Methionine was the signature residue of this site, turning up in its strands, its helices and its loops. The target was a GFA family protein from Rhizobium, possibly just one domain of it, and the binder was a 64-residue minibinder with three helices. All the structures and binding effects came from model predictions, and experiments might tell a different story.

The target sequence: MEGVDEDRGSCRCGQVTLKVKSRPLMTMACHCKGCQRMTASAYSLSALFPDDCVEITGLVPVIGGMHGELRHHFCPQCLSWIFTRAEMMGPLINIRATMLDSTAELAPFIETCVAEKLPWVTVPARHSYAQFPLMEDFPKLMGEFAETCA

The starting binder: QKEMTREEMREELKIRYKRLKEIRRRIRNGEPVSEEELRQVRIDRPLLLFVASNSAAFDDIFAQ

The predicted pose of the binder on its target:
Amino acid sequence: MEGVDEDRGSCRCGQVTLKVKSRPLMTMACHCKGCQRMTASAYSLSALFPDDCVEITGLVPVIGGMHGELRHHFCPQCLSWIFTRAEMMGPLINIRATMLDSTAELAPFIETCVAEKLPWVTVPARHSYAQFPLMEDFPKLMGEFAETCA
Amino acid sequence: QKEMTREEMREELKIRYKRLKEIRRRIRNGEPVSEEELRQVRIDRPLLLFVASNSAAFDDIFAQ
Repeated sequence: MEGVDEDRGSCRCGQVTLKVKSRPLMTMACHCKGCQRMTASAYSLSALFPDDCVEITGLVPVIGGMHGELRHHFCPQCLSWIFTRAEMMGPLINIRATMLDSTAELAPFIETCVAEKLPWVTVPARHSYAQFPLMEDFPKLMGEFAETCA
Repeated sequence: QKEMTREEMREELKIRYKRLKEIRRRIRNGEPVSEEELRQVRIDRPLLLFVASNSAAFDDIFAQ
């Protein structure tokens, strides 16, 4: 991660492109059934960034999935789930890590909903939760992640 | 207790989201907001996004 001054990415068809100018604040895997269905895969892998460190260009993403204040953004052409924002919830953006070229370096640090994990999946997360960590532990986990990447 | 269940996390998110919405309503309407309330917003906003954007388990809370 230290060597990533700029990382790039795109949706499956290449029509929405990303440029990321920082290391992530956290990497996470969620095994819940909702995430399995939204990704059509075993789990959702995401990386959290400051919003001002991410540029989104190309086609304008459409909002989909279950939404309201939590806005999931998809490529309008290929329907790749690319990122999530919520205006009310601050200046952060959660990117689906596989949309970034550096995904091999974005192993999940935390995994949640392991109770719903497919039995044949193994994820190398440092912290595993059958459901979720304590709310009060999130700042500590972010701090630990930052130290691990330093 | 070292973990929260989905239902415990759901309830915690509802409480924090309701508080955030109310504080935002007061700001929008020109009503007074204390320094303590502004501090709570600064703490709650990134936590809500962090949890909610990671897991589809809670999308319904924010759709209403």

Each step tested mutations on the baseline, the best design up to that point.

## Step 1: L20→A + F62→L

With L20→A + F62→L, the binder was predicted to bind more weakly, so the baseline stayed. L20 had rested against the target's M88, which alanine no longer reached. At position 62, leucine lost a backbone hydrogen bond to the target's E69 and traded L70 and M89 for M88. Either loss could have mattered.

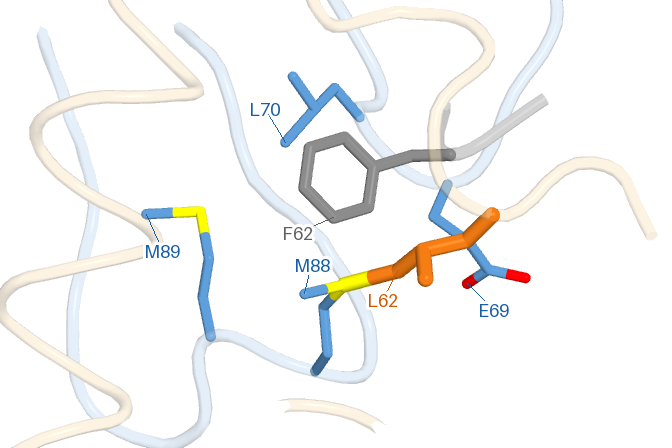
F62→L beside the target's E69, L70, M88 and M89, with the old side chain gray, the new one orange and target residues blue. These views use one predicted model apiece and draw its polar contacts as dashes; a bond that most other predictions lack is treated as absent in the text.

## Step 2: I23→L

I23→L left predicted binding about the same and was not kept. Neither side chain made steady contact with the target from this spot on helix 1, which probably explained the indifference.

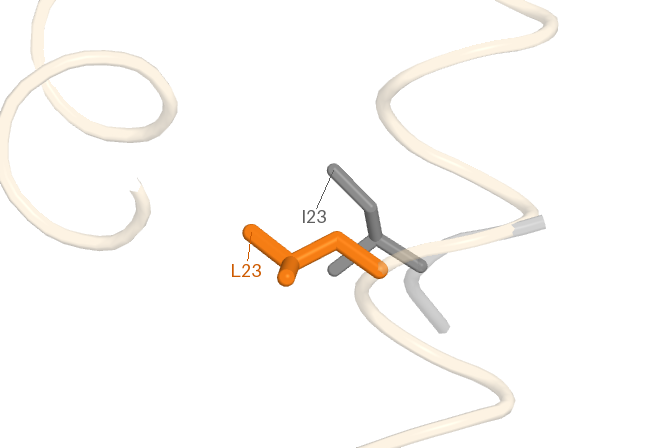
I23→L, with no target residue close enough to draw.

## Step 3: E3→D + S55→Q + D60→E

E3→D + S55→Q + D60→E gave weaker predicted binding and was dropped. Beforehand, E3 had hydrogen-bonded to the backbone of the target's A130 and Q131, S55 had touched its C30 and F132, and D60 had grazed its M66. The mutant could not be placed reliably on the target, leaving the cause unknown.

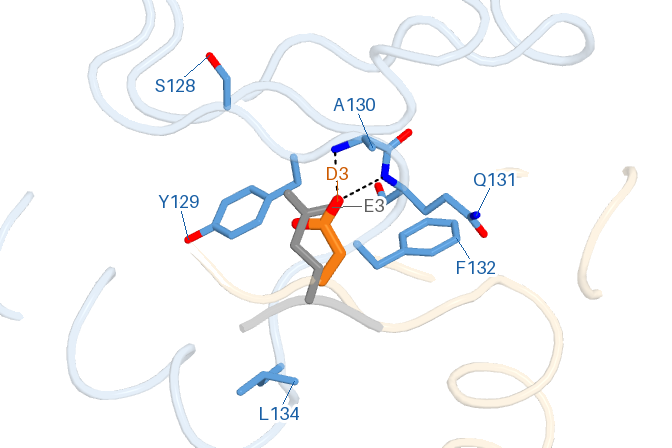
E3→D near the target's Y129, A130 and Q131.

## Step 4: N54→H

N54→H was predicted to bind more tightly and became the baseline. At this helix 2 position, histidine preserved asparagine's contact with the target's M28 and hydrogen bond to T112, while also reaching C30. The ring seemed to offer more packing surface without giving up the polar partner.

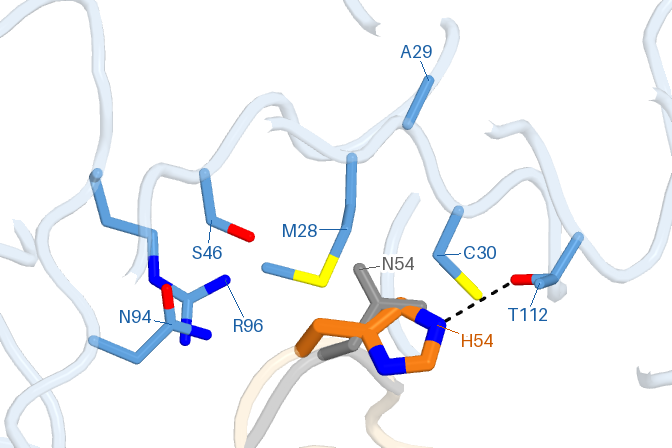
N54→H among the target's M28, C30 and T112.

## Step 5: L49→F + A52→G

Tighter binding was predicted for L49→F + A52→G, and both were carried forward. Leucine had touched the target's R85, M89 and L92. Phenylalanine kept those and added the target's L48, L70, T84, A86, I93 and N94, apparently filling a broad pocket. Glycine mostly withdrew from L70 and may have made room for the ring, though the pairing left its contribution open.

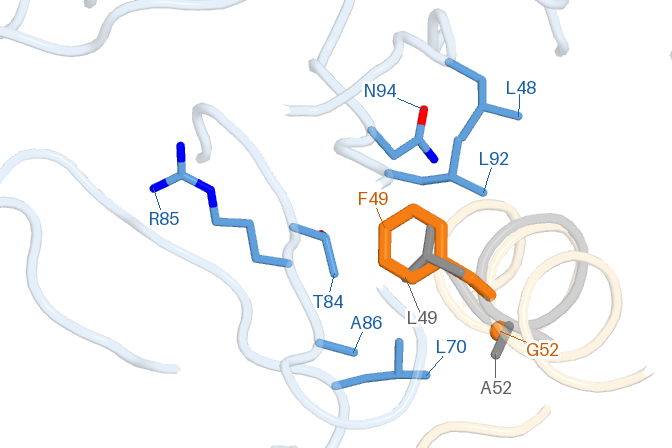
L49→F + A52→G by the target's L48, L70, T84 and L92.

## Step 6: R6→E + F62→L

R6→E + F62→L was predicted to bind far more weakly and was discarded. R6, on helix 1, had formed a salt bridge with the target's E116, and glutamate put two negative charges together instead. L62 retained the phenylalanine's contacts this time. Repulsion was therefore the likelier culprit, although neither mutation was tested alone.

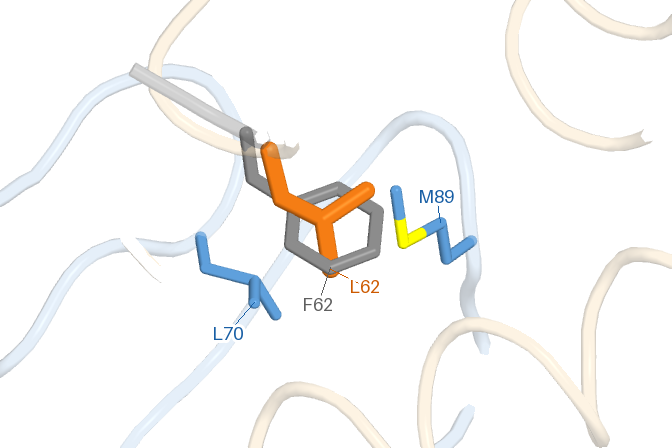
F62→L next to the target's L70 and M89.

## Step 7: P46→L + A56→V + A57→M

The trio P46→L + A56→V + A57→M was predicted to bind more tightly, making it the new baseline. On helix 2, L46 reached the target's M142, where proline had only brushed L92. In the following loop, V56 added the target's M38 and W81 to G34 and C35, while M57 added F132 to C32. The binder's R6 lost its contact with F132. Extra nonpolar packing plausibly drove the gain, but no single mutation could claim it.

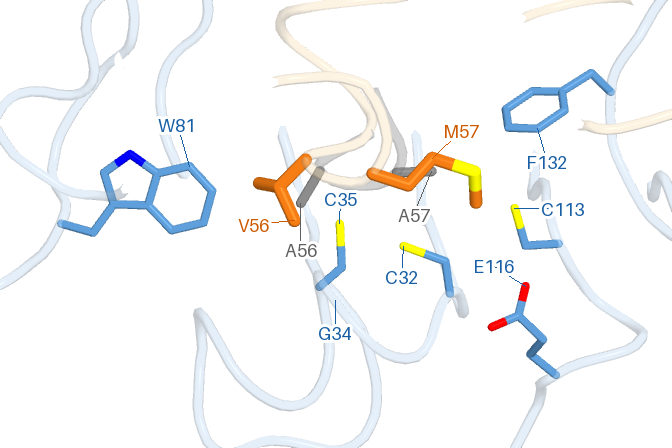
A56→V + A57→M near the target's C32, C35, W81 and F132.

## Step 8: L48→E

Predicted binding became far weaker with L48→E, which was rejected. The binder's L48 had leaned on the target's M89, whereas glutamate merely grazed L70. The binder's L20 and K21 also left the target's M88. A charge seemed a poor substitute for leucine here, despite new polar links from helix 1 to the target's E69.

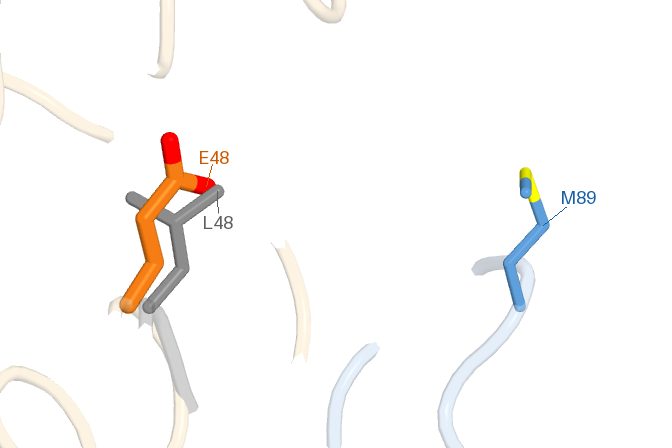
The binder's L48→E beside the target's M89.

## Step 9: E3→V + R6→M + R16→K

E3→V + R6→M + R16→K was predicted to bind far more weakly, and the baseline held. V3 still touched the target's Y129 but lost the hydrogen bonds to A130 and Q131. M6 kept a backbone bond to the target's Q131, and K16 stayed on its M135. The losses at position 3 were the most visible suspect among the three.

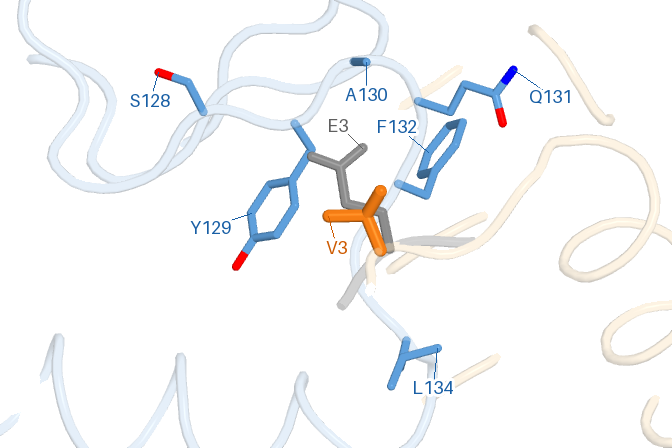
E3→V alongside the target's Y129, A130 and Q131.

## Step 10: Q1→E + R45→H + F50→H

For Q1→E + R45→H + F50→H, the prediction was far weaker binding, and none was kept. Position 1 had had little contact to lose. H45 gave up arginine's hydrogen bond to the target's M88 backbone and its packing on M89. H50 remained among the target's M26, M28, F138 and M142, an oily setting that probably suited phenylalanine better than a polar ring.

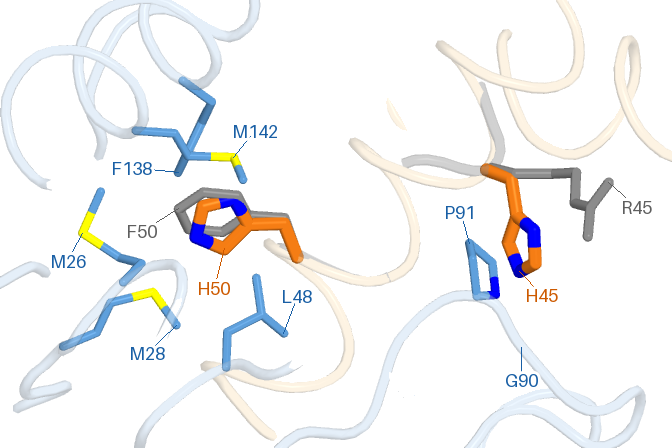
F50→H and R45→H, with the target's M26, M28, G90, P91, F138 and M142.

## Step 11: F49→V

On its own, F49→V was predicted to bind more weakly, so phenylalanine stayed. Valine reached only the target's L70 and L92, abandoning the rest of the pocket. This supported the idea that a large side chain at position 49 had contributed to the gain in step 5.

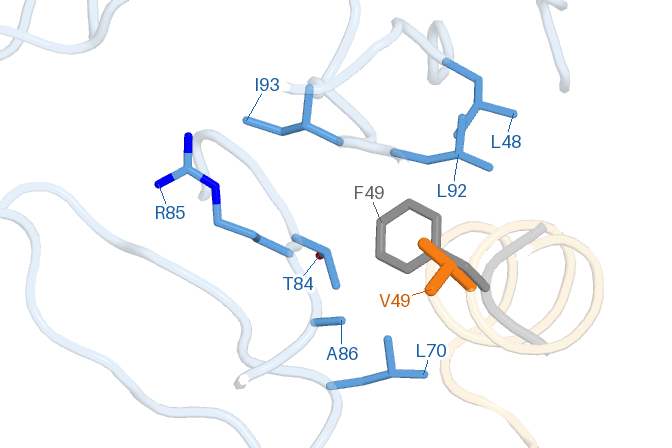
F49→V amid the target's L48, L70, T84 and L92.

## Step 12: L13→Y

L13→Y weakened predicted binding and was set aside. Leucine had only skimmed the target's M135, and tyrosine added just glancing contacts with L70 and M89. Meanwhile, the binder's M9 and L47 lost the target's F138, suggesting that the bulkier ring disturbed its neighbors.

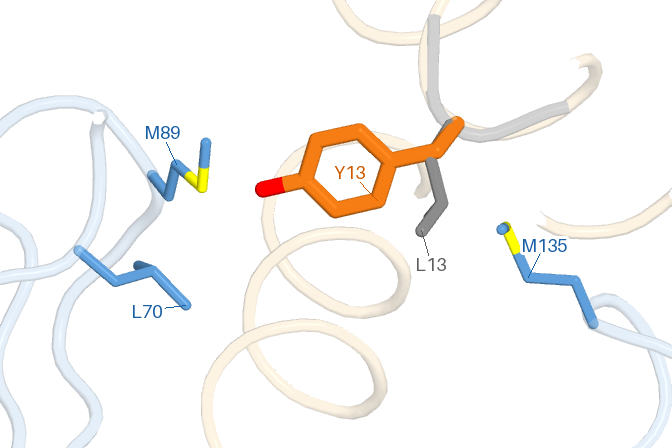
L13→Y near the target's L70, M89 and M135.

## Step 13: R16→H + D59→S

The pair R16→H + D59→S was predicted to bind more weakly and went no further. H16 still lay against the target's M135. On helix 3, D59 had packed against the target's M66 and hydrogen-bonded to H72, but serine scarcely reached either. It may simply have been too short, though H16 could have shared the blame.

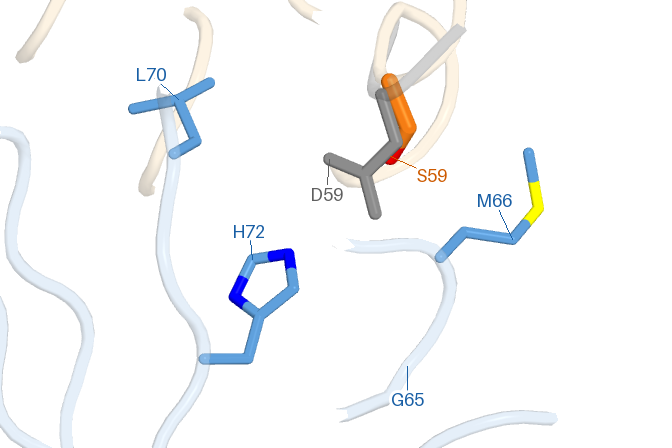
D59→S facing the target's M66 and H72.

## Step 14: R6→T

R6→T made little difference to predicted binding, and the baseline was unchanged. Threonine kept the bond to the target's Q131, which used the binder's backbone. R6 no longer showed its salt bridge to the target's E116 in this baseline, so arginine appeared dispensable, even if an acid might be unwelcome.

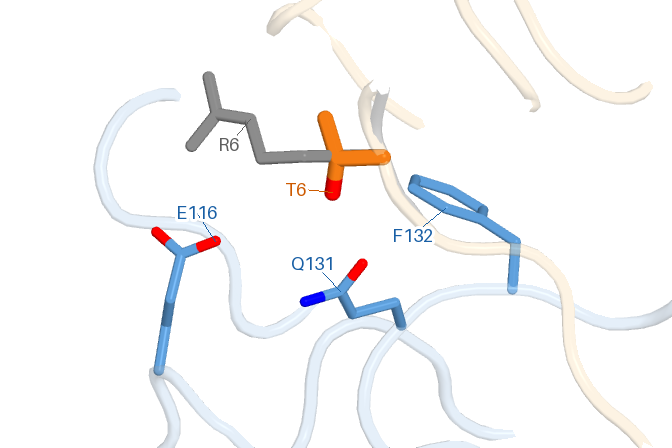
R6→T near the target's E116, Q131 and F132.

## Step 15: M4→K + R45→K + D59→N

Far weaker binding was predicted for M4→K + R45→K + D59→N, so it was dropped. K4 kept a backbone bond to the target's F132 but lost M135. K45 lacked arginine's hydrogen bond to the target's M88, while N59 still bonded to its H72. The two lysines looked the more likely causes.

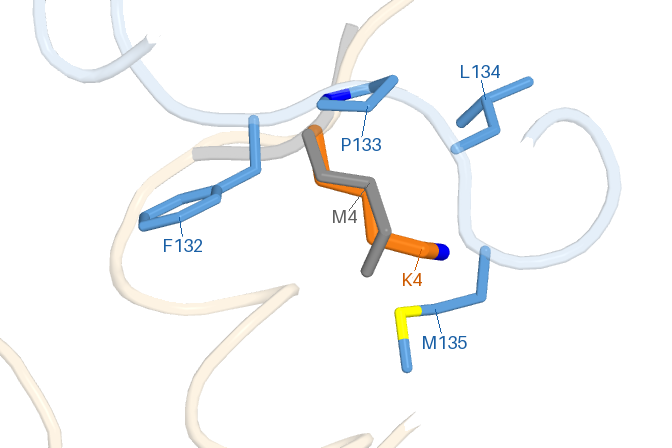
M4→K by the target's F132, L134 and M135.

## Step 16: L48→F

L48→F was predicted to bind far more weakly and was not adopted. The ring lay against the target's E69 and L70 instead of M89, and the binder's R45 also lost its packing on M89. Taken with step 8, this suggested that the position needed leucine's shape as well as its nonpolar character.

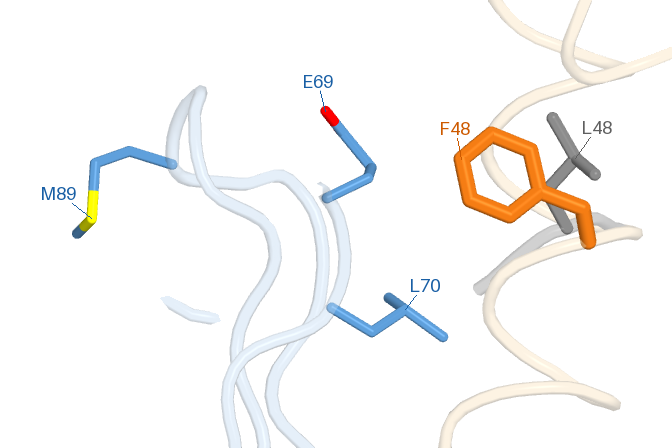
The binder's L48→F among the target's E69, L70 and M89.

## Step 17: D59→Q

With D59→Q, predicted binding was essentially unchanged, and aspartate stayed. Glutamine still touched the target's M66 and hydrogen-bonded to H72. That bond therefore seemed not to require a negative charge.

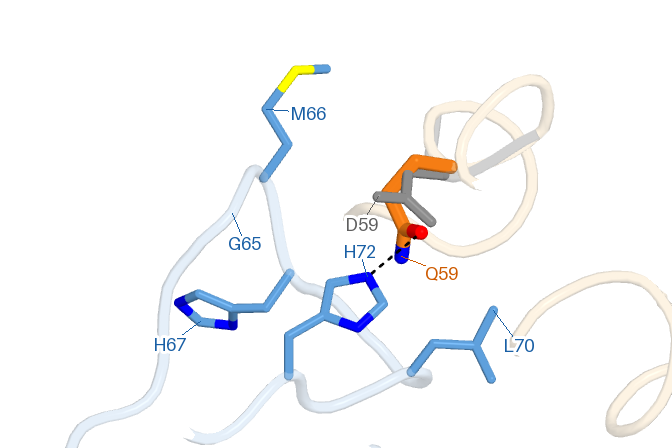
D59→Q beside the target's M66 and H72.

## What the target wanted

The best design came from step 7 and carried P46→L + L49→F + A52→G + N54→H + A56→V + A57→M. It was predicted to bind far more tightly than the start, with a confidently modelled interface.

Its sequence: QKEMTREEMREELKIRYKRLKEIRRRIRNGEPVSEEELRQVRIDRLLLFFVGSHSVMFDDIFAQ

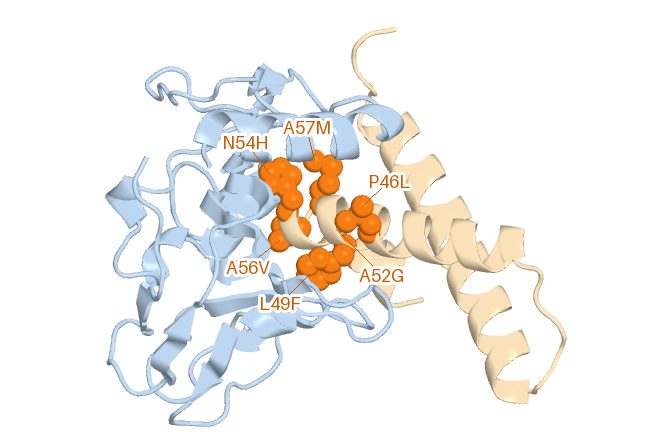
The final complex, with the target pale blue, the binder pale orange and side chains that differ from the start as orange spheres.

The predictions favored a well-fitted, mostly nonpolar helix 2. Single mutations gave the clearest evidence: leucine at binder position 48 against the target's M89, a large aromatic at 49 in the pocket by L70 and L92, and histidine at 54 for both packing and a hydrogen bond to T112. Grouped mutations pointed, less certainly, to phenylalanine at 50 and nonpolar side chains at 46, 56 and 57.

Around that core, the predictions leaned toward keeping the binder's E3 and M4 along the target's A130 to M135, R45 for its bond to the M88 backbone, and a side chain at 59 able to hydrogen-bond to H72. Positions 6 and 23 tolerated threonine and leucine, respectively. The predictions argued against an acid or an aromatic ring at 48, a small residue at 49, tyrosine at 13 and, more tentatively, a polar ring at 50 or a negative charge near the target's E116.